Designing a nanobody against a DUF7344 protein

The target is a DUF7344 domain-containing protein from Halobacteriales.

Target sequence: MERPPASATMDLSLEDALDCLSNKRRRHTIDIVDASDEPLSLSAVAERVAARQYDVDRDAVTGKQRKAVYTGLYQAHMGKLTAVDAVAFDERAKVLEPAENTAGLAHTLRWLRTQFSGGQRERPRP

Starting nanobody, numbered sequentially along the chain: QVQLVESGGGSVQAGGSLRLSCAASGSDKRTLRMGWYRQAPGKQRELVAAISSYGYAKYADFVKGRFTISRDNAKNTVYLQMNSLKPEDTAVYYCKAYIYYYDSGSSFDEYWGQGTQVTVSS

Predicted structure:
């Protein structure tokens, strides 16, 4: 048996997918991991998420901003992301890679954003 | 200290198949994303396929379902099953792996194999 049929749906309930995607930092993390051609350290992900959250270039992300995002990702979000295979996370190495549902969730998210971004700004978050 | 040991290259007729293997040797390490690149004479090295440590695979557009990448994490080995080979698949195929050293904290680096020749005759 070579490969499963192309275009299989995710083995993930709608409720779990929506819960995973309900937080901005988790959404950014999924996009970043899906787009990457290499493994990413949690520090690298935190920098890129901070750039998106604070709307600055990556080289303008401050150490304080990166540390805040890092801590939030590690303490609050990584468990939720891994529980639904949105990313794979090696706890010892602090490295993220794509997992079973990364691509499916990233595609879903990009589609969802087209339904909400036409003609209005995303609402600021705390 | 880490070596990527490639095998399975060779010559085949168009329409034939080959299976490439690449094992990461050495101790006290973990392989992350592994993959295959190729370089034909006069061309730049290009991605063929890559697979994460969780098994998520990515393929170049030119593969078009003809190749399948897989891995055995217990053996730190990546495979490329190449079917329906065409003369334009002739190239040197390189294994690439990102490898994490347990004693370095969050440090990892990329490693390349020496390459294996694949030749597809008309």

Every structure and every effect on binding described here is computed, not measured.

Q: How is the Ser106Thr mutant predicted to bind compared with the incumbent, the best design so far?

A: About as well, so the starting nanobody stays. Its Ser106 lies in CDR3 and has no lasting contact with the target, and neither does threonine. The added methyl group apparently has nothing to rest against.

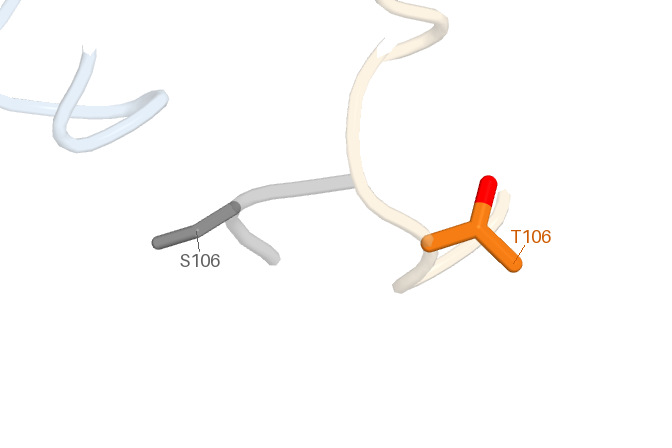
Ser106Thr, with no target residue near enough to draw; close-ups show the old side chain in gray, the new one in orange and target residues in blue. Throughout, dashed lines are the polar contacts of just the one model drawn; a bond that most other predictions lack is treated as absent in the text.

Q: Is the Asp103Gly mutant predicted to be a stronger binder than the incumbent, or a weaker one?

A: Neither, and the substitution is not kept. This CDR3 position makes no sustained contact with the target as aspartate or as glycine, which may be why removing a charge and loosening the backbone matter so little.

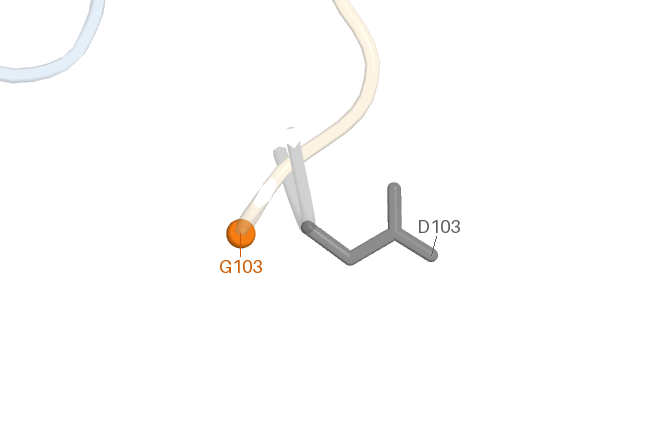
Asp103Gly, with no target residue close enough to be drawn.

Q: Does Arg33Asn improve or worsen predicted binding?

A: It worsens it greatly, and arginine stays. In CDR1, Arg33 hydrogen-bonds to the backbone of the target's Asp37 and lies against Asp37 and Pro39, while its own backbone bonds to the target's Glu97. The mutant has no reliable modelled placement, so its contacts are unknown. Asparagine is probably too short to cover the same stretch of target loop.

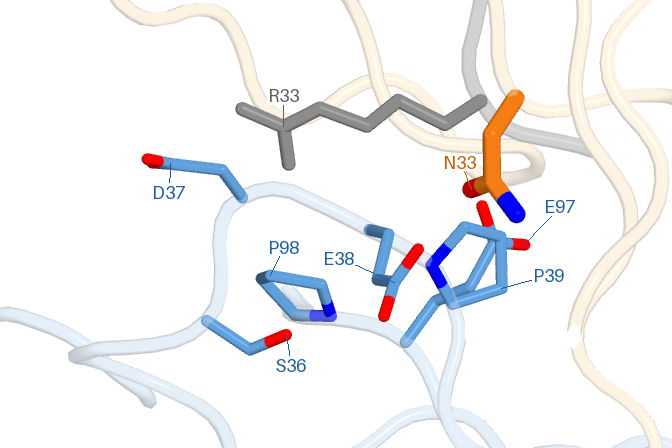
Arg33Asn laid onto the earlier pose, with target residues Ser36 to Pro39, Glu97 and Pro98.

Q: What does Tyr98Ile do to predicted binding strength?

A: It lowers it sharply, and the mutant is dropped. The nanobody's Tyr98, in CDR3, hydrogen-bonds to the target's Glu38 and rests against Glu38 and Pro39. With isoleucine, no trustworthy arrangement of the complex emerges. Isoleucine is hydrophobic but has neither a flat ring nor a hydroxyl, and either could be what is missed.

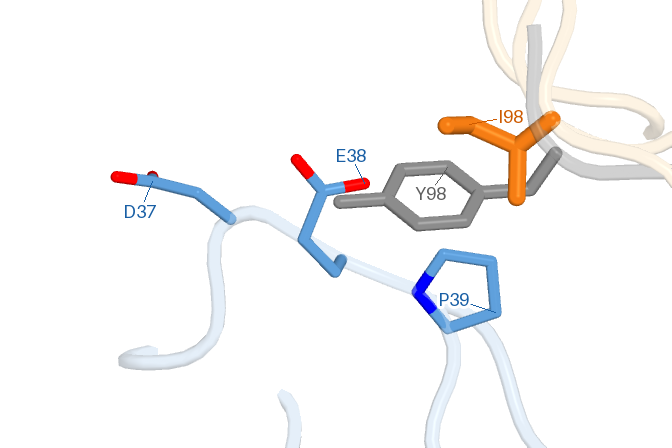
Tyr98Ile with the target's Asp37, Glu38 and Pro39.

Q: How does the Leu32Thr mutant compare with the incumbent in modelled binding?

A: It is predicted to bind far more weakly, so leucine remains. Leu32, in CDR1, nestles against the target's Pro39 and Val95, a small nonpolar patch where a loop meets a strand. The mutant's position on the target is uncertain. Threonine, shorter and more polar, likely covers such a patch poorly.

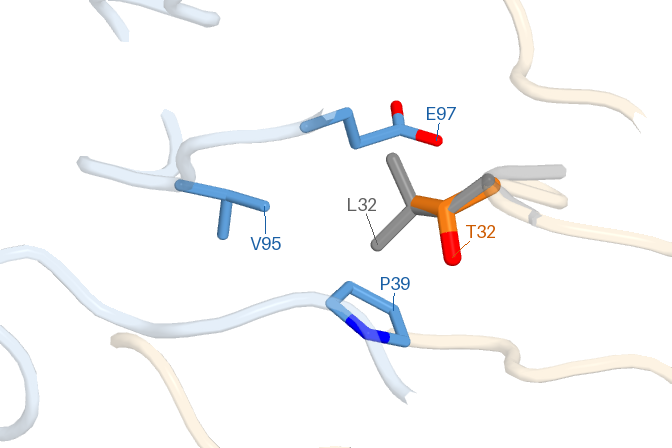
Leu32Thr with the target's Pro39, Val95 and Glu97.

Q: Would Tyr98Arg be expected to make a stronger binder or a weaker one?

A: A much weaker one in the prediction, and it is discarded. Arginine could in principle replace tyrosine's hydrogen bond to the target's Glu38 with a salt bridge, yet no dependable binding geometry appears. A flexible, charged side chain may be a poor stand-in for a ring lying against the target's Glu38 and Pro39.

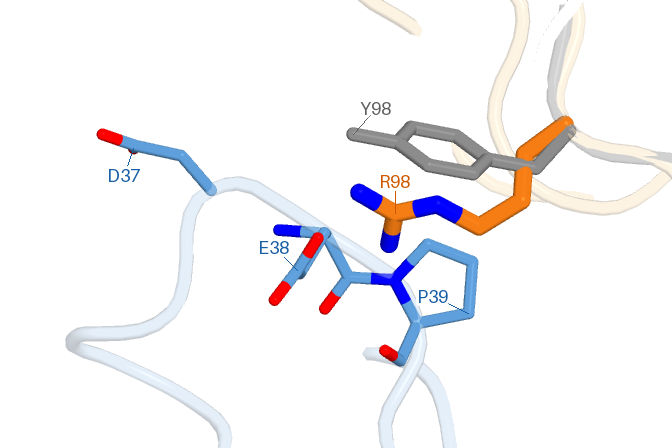
Tyr98Arg laid onto the earlier pose, with the target's Asp37, Glu38 and Pro39.

Q: Is Lys58Thr predicted to help or hurt binding?

A: It looks neutral, and the incumbent keeps lysine. In CDR2, Lys58 forms a salt bridge with the target's Asp37. Threonine makes no persistent contact, and the nanobody's Arg33 also stops packing against Asp37. These interactions seem to contribute little, perhaps because charged groups on a protein surface are nearly as well served by water.

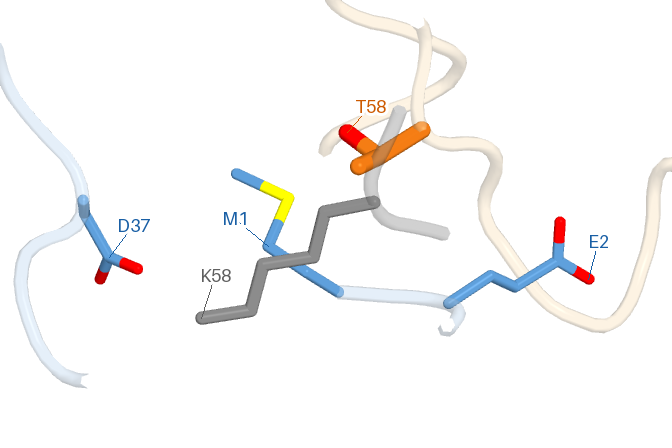
Lys58Thr with the target's Met1, Glu2 and Asp37.

Q: What is the computed impact of Tyr98Lys on binding strength?

A: A steep decrease, so Tyr98 stays. Like isoleucine and arginine, lysine leaves the nanobody without a well-defined position on the target. Neither hydrophobic bulk nor positive charge replaces tyrosine, which suggests that the target's Glu38 and Pro39 favor its combination of ring and hydroxyl. These mutants do not separate the two features.

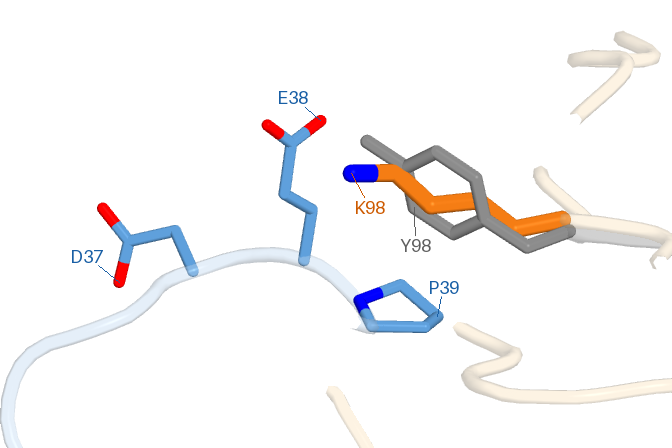
Tyr98Lys laid onto the earlier pose, with the target's Asp37, Glu38 and Pro39.

Q: How is the Tyr100Pro mutant expected to bind relative to the incumbent?

A: More tightly in the prediction, and it becomes the incumbent. In CDR3, Tyr100 leans on the target's Ala93, whereas proline only grazes Asp90 and Ala93. The nanobody's Tyr102 now reaches Ala93, its Arg30 stops packing against Asp90, and its Glu110 comes near the target's like-charged Glu38. These contacts do not readily explain the gain. Proline restricts the backbone and may hold CDR3 in a suitable shape.

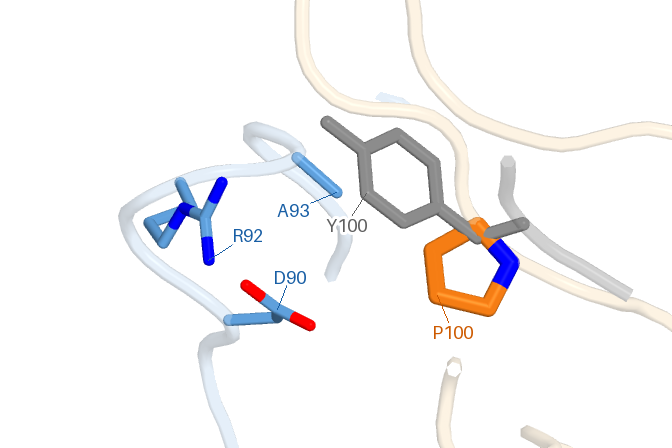
Tyr100Pro with the target's Asp90, Arg92 and Ala93.

Q: Does Tyr102Lys give a stronger or a weaker predicted binder?

A: A weaker one, and it is set aside. The nanobody's Tyr102 lies against Arg92 and Ala93 in a target loop, while lysine holds no regular contact. Arg30 of the nanobody regains its packing against the target's Asp90, without making up the difference. The lost ring contact is the likely cost, and a positive charge may also be unwelcome near Arg92.

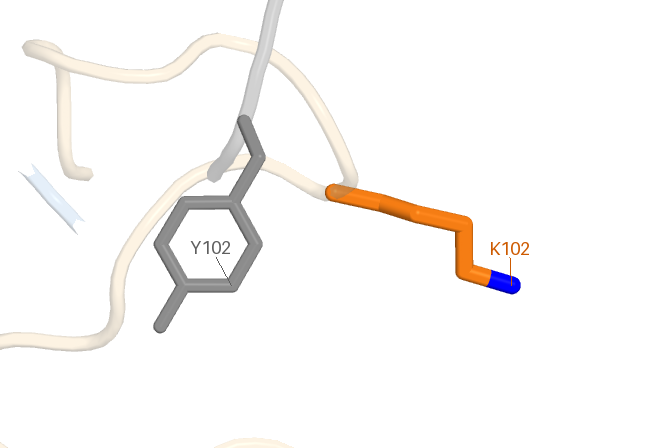
Tyr102Lys, with no target residue close enough to be drawn.

Q: Does Ser107Asp improve or worsen modelled binding?

A: It worsens it, so serine stays. Both residues at this CDR3 position merely brush the target's Ser41, Ala93 and Val95, so the contacts do not account for the drop. Possibly a carboxylate is costly beside a partly nonpolar patch on a generally acidic face.

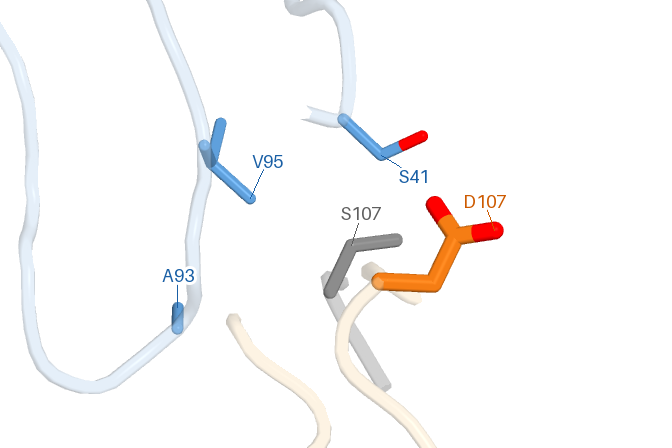
Ser107Asp with the target's Ser41, Ala93 and Val95.

Q: What effect is Arg33Tyr predicted to have on binding strength?

A: It increases it, and the incumbent now carries Arg33Tyr/Tyr100Pro. Arginine bonds to the backbone of the target's Asp37 and lies against Asp37 and Pro39. Tyrosine bonds instead to the backbone of Ser36 and spreads across Asp37, Glu38, Pro39, Glu97 and Pro98, keeping the main-chain bond to Glu97. Elsewhere, the nanobody's framework Leu47 meets the target's Asp37, and its Lys58 bonds to the backbone of the target's Ala35.

Although this surface is acidic, position 33 does not appear to need a positive charge. A broad ring spanning both target segments seems to suit it better, which also fits the poor showing of the small asparagine.

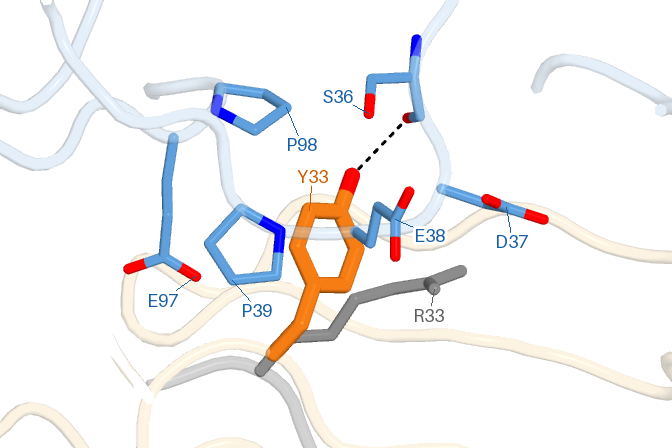
Arg33Tyr with target residues Ser36 to Pro39, Glu97 and Pro98.

Q: How does predicted binding of the Ser106Gly mutant compare with the incumbent's?

A: It is much the same, and serine is retained. In the current complex, the nanobody's Ser106 hydrogen-bonds to the backbone of the target's Arg92 and sits against Ala93. Glycine only skims them. Together with the earlier threonine result, this suggests that little depends on this side chain, even when it touches the target.

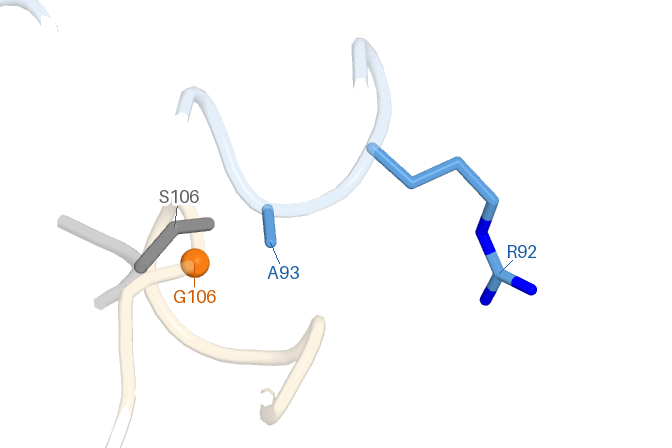
Ser106Gly with the target's Arg92 and Ala93.

Q: Is the Tyr33Asp mutant modelled as a stronger binder or a weaker one?

A: A far weaker one, so tyrosine stays. The ring that spans the target's Asp37 to Pro39, Glu97 and Pro98 is gone, and no credible docking results. Aspartate would put negative charge among acidic residues, but neutral asparagine also fares badly, so short reach is the more plausible shared cause.

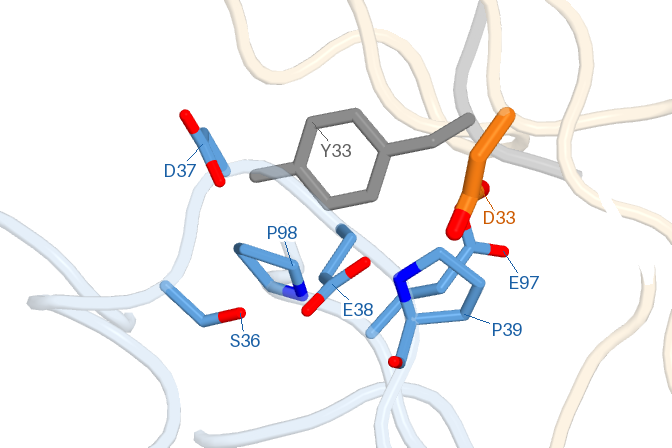
Tyr33Asp laid onto the earlier pose, with target residues Ser36 to Pro39, Glu97 and Pro98.

Q: Is Tyr56Pro expected to improve binding or worsen it?

A: It improves predicted binding and joins the incumbent. In CDR2, Tyr56 hydrogen-bonds to the target's Asp34 and contacts Pro98 and Ala103. Proline gives up that bond and settles against Pro98 and Ala99. The nanobody's Tyr54 gains packing on the target's Glu97 as Tyr33 loses it, and Lys58 loses its bond to the target's Ala35. With contacts both gained and lost, the cause is unclear, though a compact, rigid residue may seat CDR2 better against this loop.

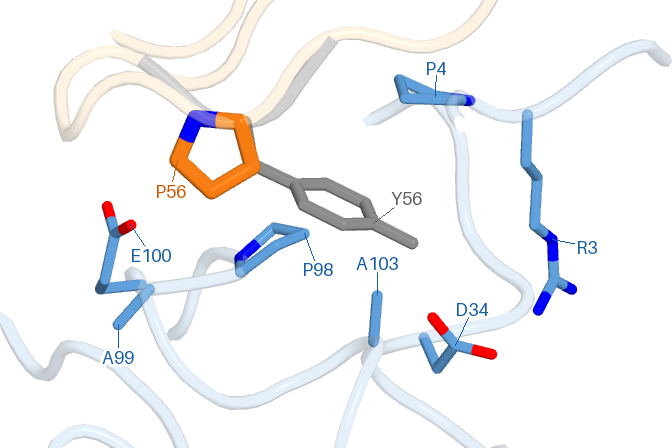
Tyr56Pro with target residues including Asp34, Pro98, Ala99 and Ala103.

The best design overall is Arg33Tyr/Tyr56Pro/Tyr100Pro, which has a confidently modelled interface and is predicted to bind far better than the starting nanobody.

Final sequence: QVQLVESGGGSVQAGGSLRLSCAASGSDKRTLYMGWYRQAPGKQRELVAAISSYGPAKYADFVKGRFTISRDNAKNTVYLQMNSLKPEDTAVYYCKAYIPYYDSGSSFDEYWGQGTQVTVSS

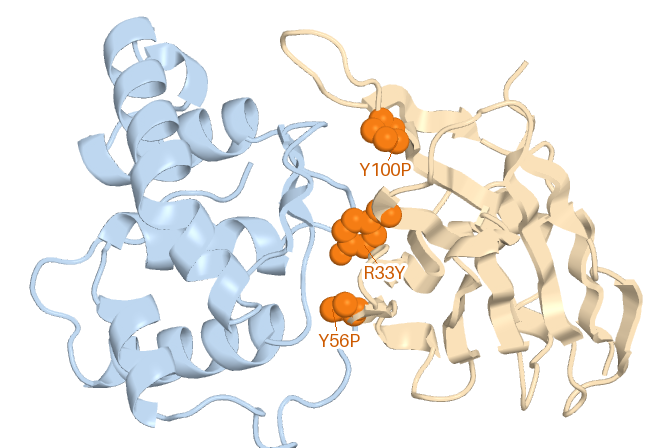
The whole final complex, with the target in pale blue, the nanobody in pale orange and the side chains that differ from the start as orange spheres.

The predictions favor a binder that covers the target's loop from Ser36 to Pro39 and the neighbouring stretch from Val95 to Pro98. Three nanobody positions appear to carry this interface. Position 33 wants a large side chain, preferably tyrosine. Position 98 wants tyrosine against the target's Glu38 and Pro39, and position 32 wants a nonpolar residue such as leucine against Pro39. Tyr102 adds support at the target's Arg92 and Ala93, while proline is favored at nanobody positions 56 and 100, possibly for loop shape. Positions 58, 103 and 106 tolerate the changes tried.

The predictions argue against short polar residues at nanobody positions 32 and 33, isoleucine or a positive charge at 98, lysine at 102 and aspartate at 107. Acidic as this face of the target is, they favor well-placed rings and nonpolar contact over simply supplying the opposite charge.